The binder covered a largely helical surface of an acyl-CoA dehydrogenase family protein from Ureibacillus, where glycines lay among hydrophobic and charged side chains. The starting design was a helical minibinder of 86 residues.

Target sequence: MKELPRERTILAVGACGGMEGILEMTIHYLHQREAFGKPLSRFQAIRHKIAEMTAEAKINRVFAEHCLDLLAKRELSTADASIAKLSSTEAQGRIVDGCLQLFGGYGYMEEYPVARAYRDARVQSIYGGTSEIMKEIISRDVLGK

Starting binder sequence: MRMKSILERFRAARANRSNFGPQVLELAIEVNDILFEEYEEMDEETLRIIIELMFLLFKLMWMGEEFAEEQEEKVEELLRELVERE

Backbone model:
Amino acid sequence: MKELPRERTILAVGACGGMEGILEMTIHYLHQREAFGKPLSRFQAIRHKIAEMTAEAKINRVFAEHCLDLLAKRELSTADASIAKLSSTEAQGRIVDGCLQLFGGYGYMEEYPVARAYRDARVQSIYGGTSEIMKEIISRDVLGK
Amino acid sequence: MRMKSILERFRAARANRSNFGPQVLELAIEVNDILFEEYEEMDEETLRIIIELMFLLFKLMWMGEEFAEEQEEKVEELLRELVERE
Repeated sequence: MKELPRERTILAVGACGGMEGILEMTIHYLHQREAFGKPLSRFQAIRHKIAEMTAEAKINRVFAEHCLDLLAKRELSTADASIAKLSSTEAQGRIVDGCLQLFGGYGYMEEYPVARAYRDARVQSIYGGTSEIMKEIISRDVLGK
Repeated sequence: MRMKSILERFRAARANRSNFGPQVLELAIEVNDILFEEYEEMDEETLRIIIELMFLLFKLMWMGEEFAEEQEEKVEELLRELVERE
């Protein structure tokens, strides 16, 4: 019982690491890849997509750190651990998806970290309980039975 | 002692990059196991260092060698501190 909140928190940590890593790799690609005579990083729509994903990754990082602090203090609730896992693994999926779209259809995506991150994000949403189980745990805490 | 072994293996992975990714994953799993096994015995600062280390190790799994030197140096710094605290 108590090991599931620890496992869920660690999965949240892993998802946050993955979000940060794939964003850095994607930003590097956007600086190098050109369209219409300038790097993709210069296009406003792309800059705004990166800003949105970065903000989401940061919010999840802060909450995951909070949960690890609570875990150390033996104050981490099952609901908070479930929130961290649900939010971070779903955000990782969205961010990997967004990064995949920014890479376009280049072949190295299937063998490169972006493709692995997509597959791993799908697997992480299952480990430690599905997103639907996380939502049930959270809802019981907030709404009661 | 486990942290000293982890530090030495991380240094070896940096020196011979042919299998860096899988080696870093293996180290991240070991750090995770230590956290689960020993968290009740950790002081608050040791826990903070392990937490930061975990985020960095997972992050490194997604980064290419060219972009990761600063993060790799930080990993070694954190591991050295953990070794001293053992």

All structures and outcomes described here were computed, and no affinity was measured. Each variant was made by substituting binder residues in the current lead, initially the starting design, and was compared with that lead.

## Variant 1

L35F + F55V + M63L was predicted to bind more weakly. Phe55, in binder helix 3, had lain against target Val13, Cys16, Arg61, Ala64, Glu65 and Leu68, whereas valine reached only Arg61, probably leaving this patch underfilled. Binder residue 35 moved from target Ile10 to Leu68, and residue 63 kept its partners.

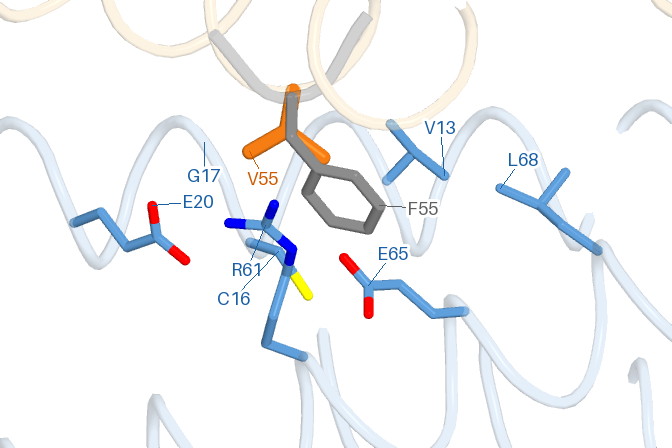
F55V beside target Val13, Cys16, Arg61 and Leu68, with the old side chain gray, the new one orange and target residues blue. Each close-up shows one of several predicted models, with close polar atoms joined by dashes; a bond that most other predictions lack is treated as absent in the text.

## Variant 2

With F58Y + M63A + F67L, predicted affinity decreased. Binder Tyr58 added target Gly17 to its Gly14 contact, but Ala63 only grazed Gly21 and Glu24, and Leu67 exchanged Met25 for Glu24. Thinner packing by the binder's loop may have contributed.

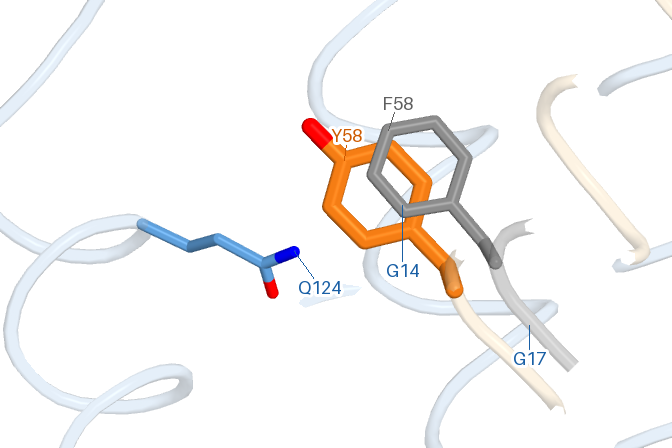
F58Y with target Gly14, Gly17 and Gln124.

## Variant 3

E41D + E52I + K59E + M63E was strongly disfavored by the calculation, which found no reliable pose. Binder Glu52 and Lys59 had formed salt bridges with target Arg61 and Glu24, respectively. Neither replacement could do so, and glutamates at 59 and 63 plausibly repelled the target's Glu20 and Glu24.

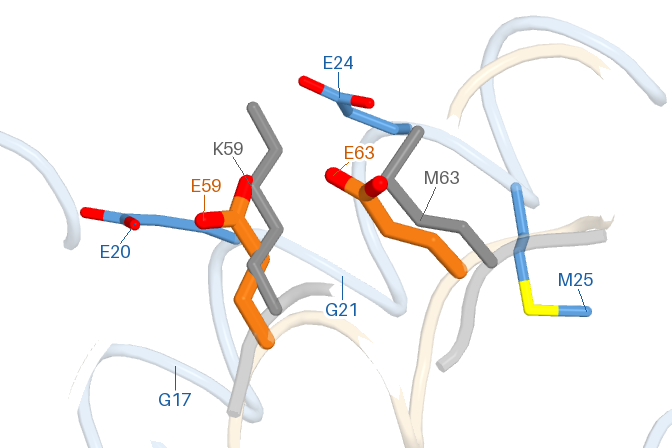
K59E + M63E with target Glu20, Gly21 and Glu24.

## Variant 4

L35F + K59P + F67N was predicted to be severely damaging, leaving the binder's placement uncertain. Proline removed the charge of binder Lys59 and probably distorted helix 3, although the other substitutions may have shared responsibility.

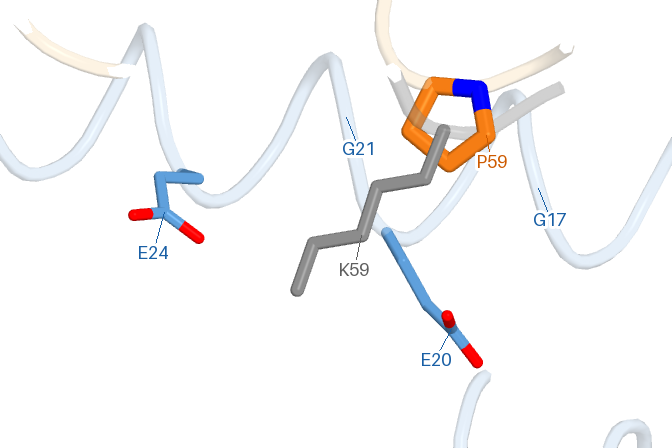
K59P with target Gly17, Glu20, Gly21 and Glu24.

## Variant 5

Y39F + M61E + F67Q was predicted to be tolerated, and the lead was retained. Binder residue 39 lost its hydrogen bond to target Arg6 and rested on Ala72, while Gln67 still met Met25 and His28. Binder Met61 had only brushed the target, so its replacement gave up little.

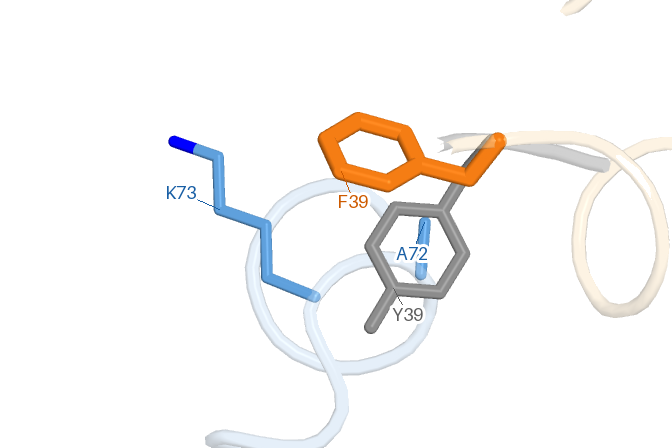
Y39F with target Ala72 and Lys73, the old binder superposed on the new pose.

## Variant 6

K59N alone sharply decreased predicted affinity, and no dependable pose remained. Binder Lys59 had stretched across target Gly17, Glu20 and Gly21 to pair with Glu24. Short, neutral asparagine presumably supplied neither the reach nor the charge that this acidic edge favored.

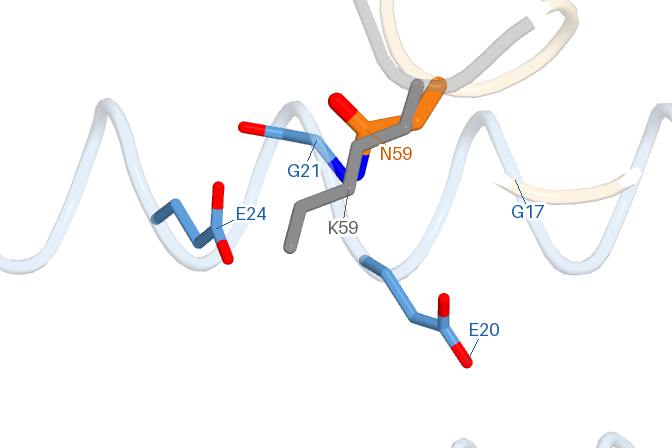
K59N with target Gly17, Glu20, Gly21 and Glu24.

## Variant 7

F67S left predicted affinity essentially unchanged and was not adopted. Phe67, in binder helix 4, had covered target Met25 and His28, whereas serine scarcely reached Met25. Some helix 2 contacts rearranged as well, but the ring appeared dispensable.

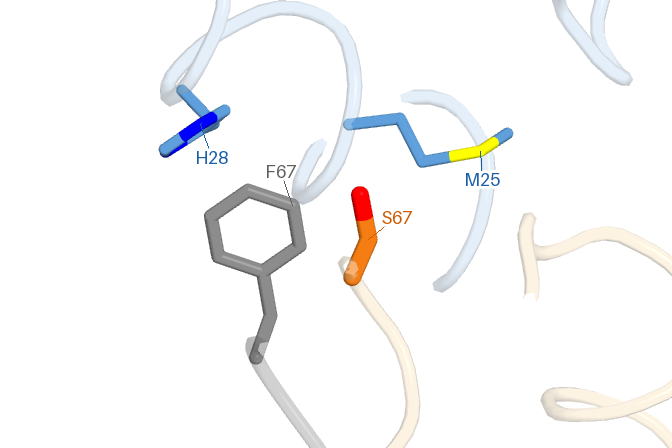
F67S with target Met25 and His28.

## Variant 8

F36R + F55E + K59Y + W62S was predicted to bind far more weakly, without a credible pose. It removed binder aromatics from target Ile10, Val13 and Gly18, together with the Lys59 salt bridge. Given variant 6, losing the lysine might have sufficed.

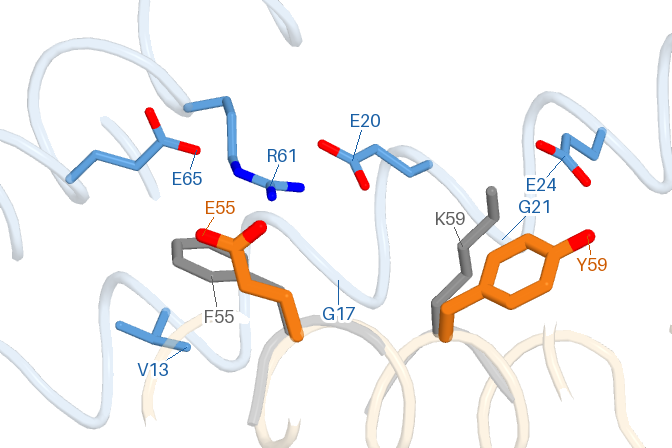
F55E + K59Y with target Val13, Glu20, Glu24 and Arg61, the variant superposed on the earlier pose.

## Variant 9

F55M was predicted to be highly damaging by itself, and the binder could no longer be placed reliably. Methionine is hydrophobic but flexible, which suggested that the patch around target Val13, Cys16 and Arg61 suited the flat, rigid ring of binder Phe55 in particular.

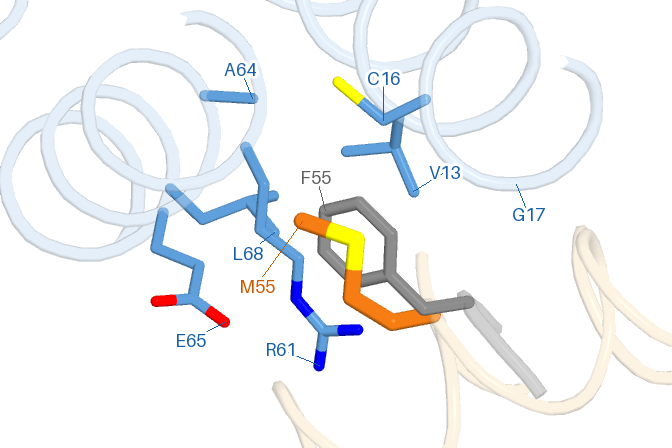
F55M with target Val13, Cys16, Arg61 and Leu68.

## Variant 10

G21S was favored by the calculation and became the current lead. Neither residue at this binder helix 2 position touched the target consistently. Binder Asn32 gained a hydrogen bond to target Arg6 amid other rearrangements, but the same changes had accompanied neutral variant 7, so contacts did not explain the gain.

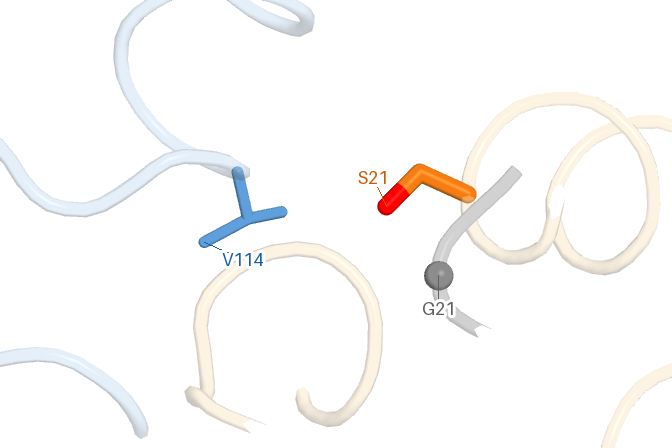
G21S with target Val114.

## Variant 11

Predicted affinity decreased with L25N + I29N + N32H + L35V, all in binder helix 2. The pose shifted: binder His32 only skimmed target Ile10 and Leu11, Val35 took Ile10 in place of Ala72, and Asn25 and Asn29 engaged little or nothing. Loss of hydrogen bonding and a salt bridge to target Arg6 may have been costly.

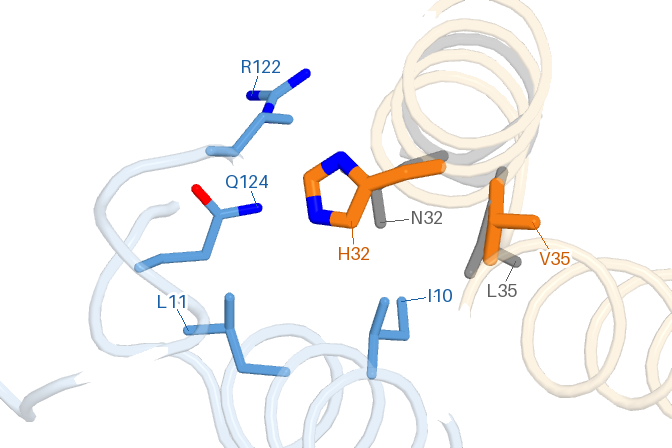
N32H + L35V with target Ile10 and Leu11, the old binder superposed on the new pose.

## Variant 12

N32F + F36N + M54Y was predicted to be advantageous and was carried forward. In a shifted pose, binder Phe32 covered target Ile10 and Leu11, Asn36 made a backbone hydrogen bond with Arg6, and Tyr54 lay over Ile10, Val13 and Gly14 instead of Leu68. Binder Leu25 and Ile29 now reached target Val123 and Ile126, and Glu26 paired with Arg122. Broader hydrophobic coverage probably helped, though no substitution could be credited individually.

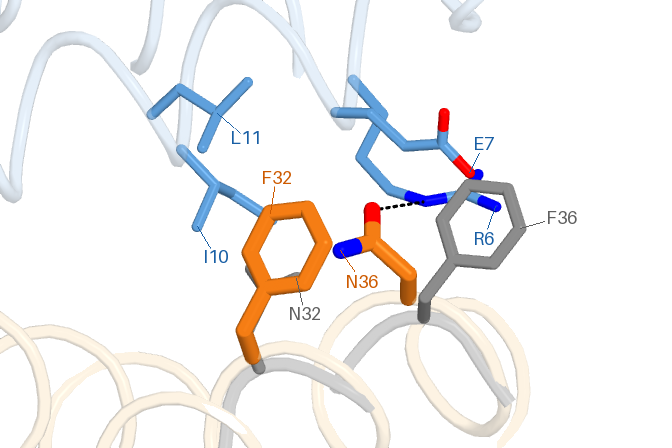
F36N + N32F with target Arg6, Glu7, Ile10 and Leu11, the old binder superposed on the new pose.

## Variant 13

L25I + F58L + G64N was predicted to be neutral, so the lead stood. Binder Ile25 kept target Val123, Leu58 kept Gly14 and Ile126 but lost Tyr127, and Asn64 met Met25 and Pro113. An aromatic ring at 58 therefore seemed unnecessary.

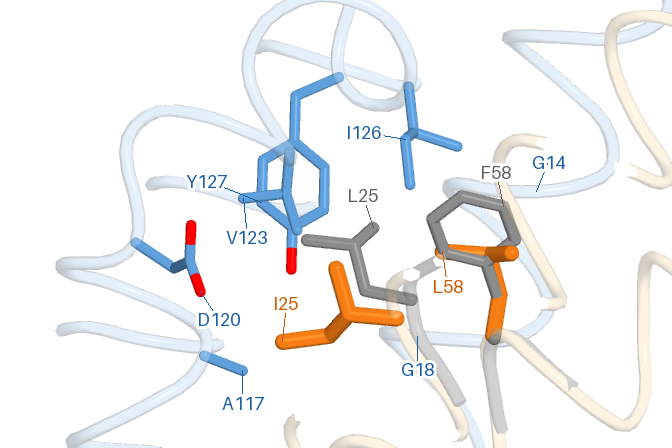
F58L + L25I with target Gly14, Val123, Ile126 and Tyr127.

## Variant 14

The calculation disfavored S21L + P22R + F58Y + M63A. Binder Tyr58 retained target Gly14 but not Ile126 or Tyr127, Ala63 withdrew from Gly21, and residues 21 and 22 stayed peripheral. Binder Glu26 also lost its salt bridge to target Arg122. The F58Y + M63A pair had occurred in variant 2 as well, implicating it without separating its members.

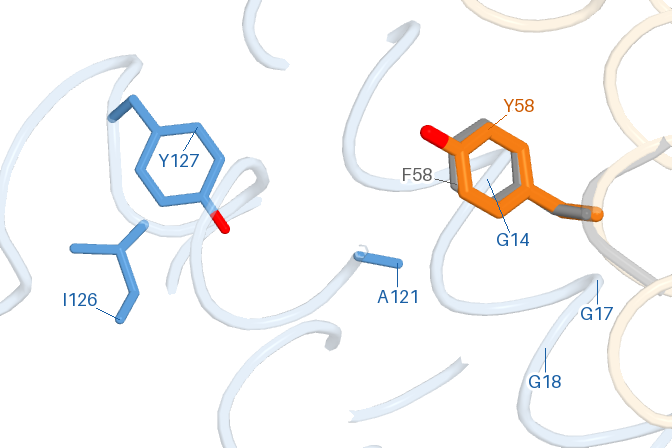
F58Y with target Gly14, Ile126 and Tyr127.

## Variant 15

E26P + Y54R + F58L caused a large decrease in predicted affinity, with no trustworthy pose. Since binder Leu58 had been accommodated in variant 13, suspicion fell on proline, which removed the partner of target Arg122 within a helix, and on arginine, which brought charge to the nonpolar site at target Ile10 and Val13.

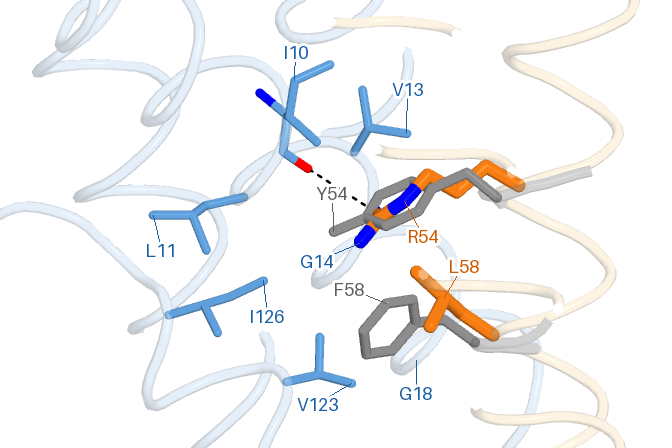
F58L + Y54R with target Ile10, Val13, Gly14 and Ile126.

## Variant 16

L25S + E26D + E40L + F55E was predicted to bind much more weakly. Binder Asp26 preserved the bridge to target Arg122, and Ser25 traded packing for a hydrogen bond to Asp120, but Leu40 forfeited bridges to Arg6 and Arg74. Binder Glu55 paired with target Arg61, yet lost Cys16 and Gly17 and approached the like-charged Glu20. The new polar interactions apparently could not offset these losses.

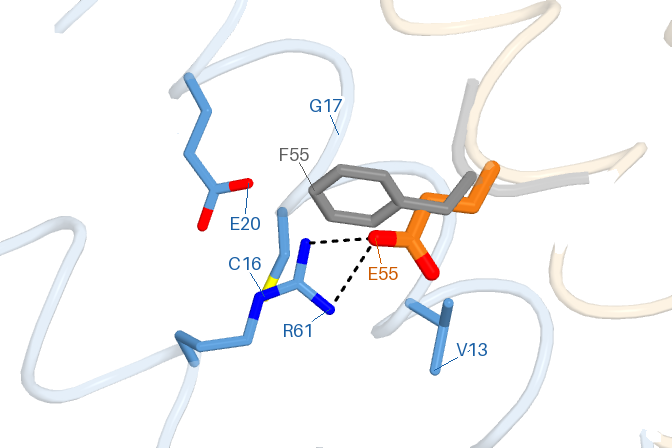
F55E with target Val13, Cys16, Glu20 and Arg61.

## Variant 17

F32L was predicted to be tolerated but did not replace the lead. Leucine covered target Ile10 and Leu11 as phenylalanine had, suggesting that an aliphatic side chain served binder position 32 about equally well.

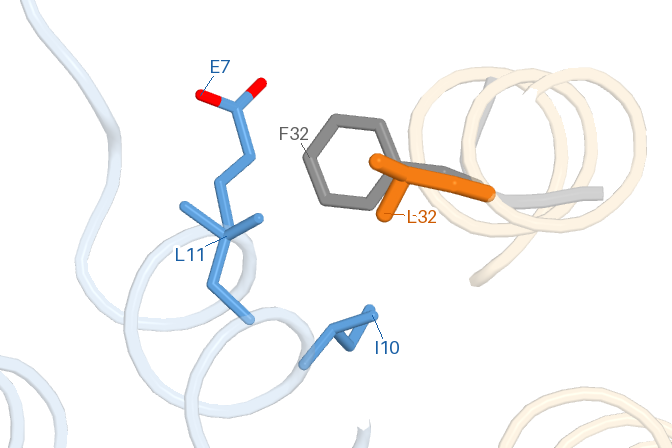
F32L with target Glu7, Ile10 and Leu11.

## Variant 18

L35K + Y54W + F55W + F58Q was heavily disfavored by the calculation. Binder Trp54 and Trp55 kept most of their predecessors' contacts and formed hydrogen bonds to the target's Ile10 backbone and Glu20, respectively. However, Lys35 left target Ile10, Gln58 kept only Gly14, and helix 2 lost its hold on Arg122 and Val123. The bulkier rings may have disturbed the fit.

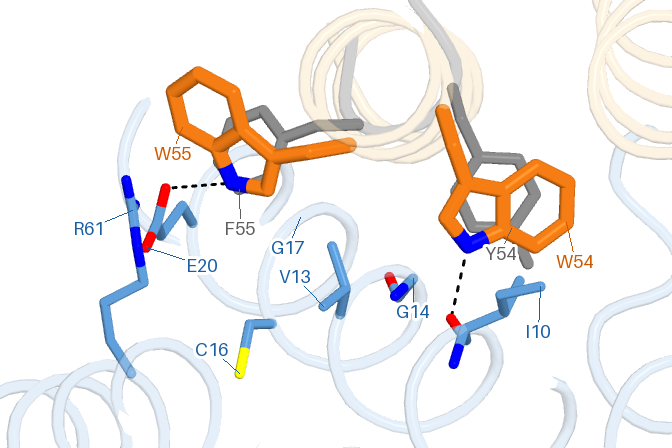
F55W + Y54W with target Ile10, Val13, Glu20 and Arg61.

## Variant 19

N16H + F58N + W62M + F67V was predicted to bind more tightly and became the current lead. Binder Asn58 touched only target Gly14, Met62 kept Gly18, Gly21 and Ile22 while losing Val96, Val114 and Tyr118, and Val67 met Met25 and His28. Binder His16 made no lasting contact. Smaller side chains may have seated more easily on the glycine-rich helix, but the contacts did not establish why this combination improved.

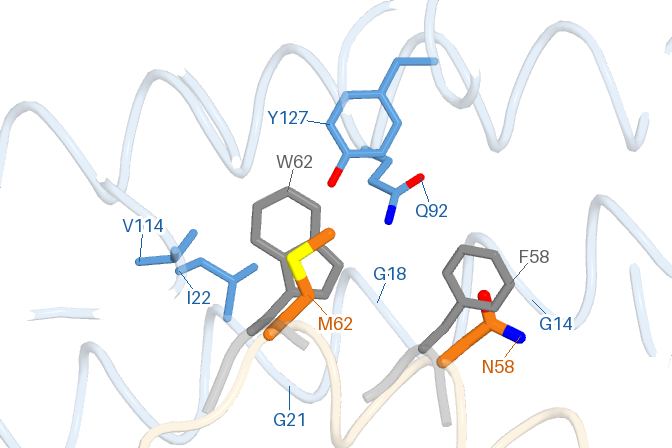
W62M + F58N with target Gly14, Gly18, Gly21 and Ile22.

## The resulting interface

Variant 19 was the best design overall, with a confidently modelled interface and a far more favorable prediction than the start. It combined N16H + G21S + N32F + F36N + M54Y + F58N + W62M + F67V.

Final binder sequence: MRMKSILERFRAARAHRSNFSPQVLELAIEVFDILNEEYEEMDEETLRIIIELYFLLNKLMMMGEEVAEEQEEKVEELLRELVERE

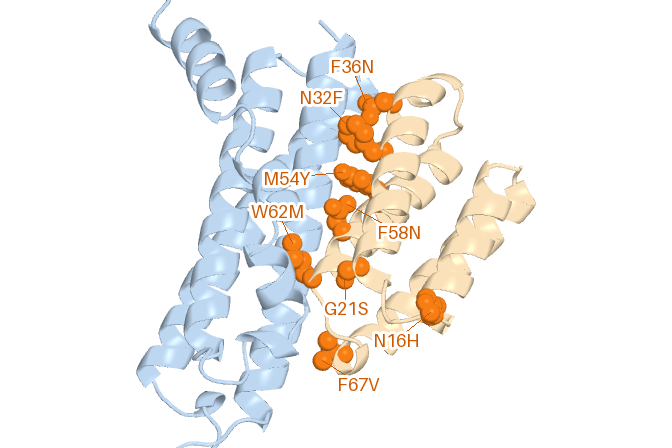
The whole final complex, with the target pale blue, the binder pale orange and side chains that differ from the start as orange spheres.

The predictions most clearly favored binder Phe55 against target Val13, Cys16 and Arg61, and binder Lys59 reaching across Gly17 and Gly21 to Glu24. Every variant altering either fared worse, including single substitutions at each. Less directly, they favored phenylalanine or leucine at binder position 32 over target Ile10 and Leu11, Tyr54 over Ile10 and Gly14, and Asn36 and Glu40 facing Arg6, with Glu40 also bridging to Arg74.

Binder positions 58 and 62 accommodated smaller residues against the target's glycines, and position 67 needed no ring. The calculations disfavored combinations that placed proline in the binding helices, acids near target Glu20 and Glu24, charge on the Ile10 patch, alanine at binder position 63, or tryptophans at both 54 and 55.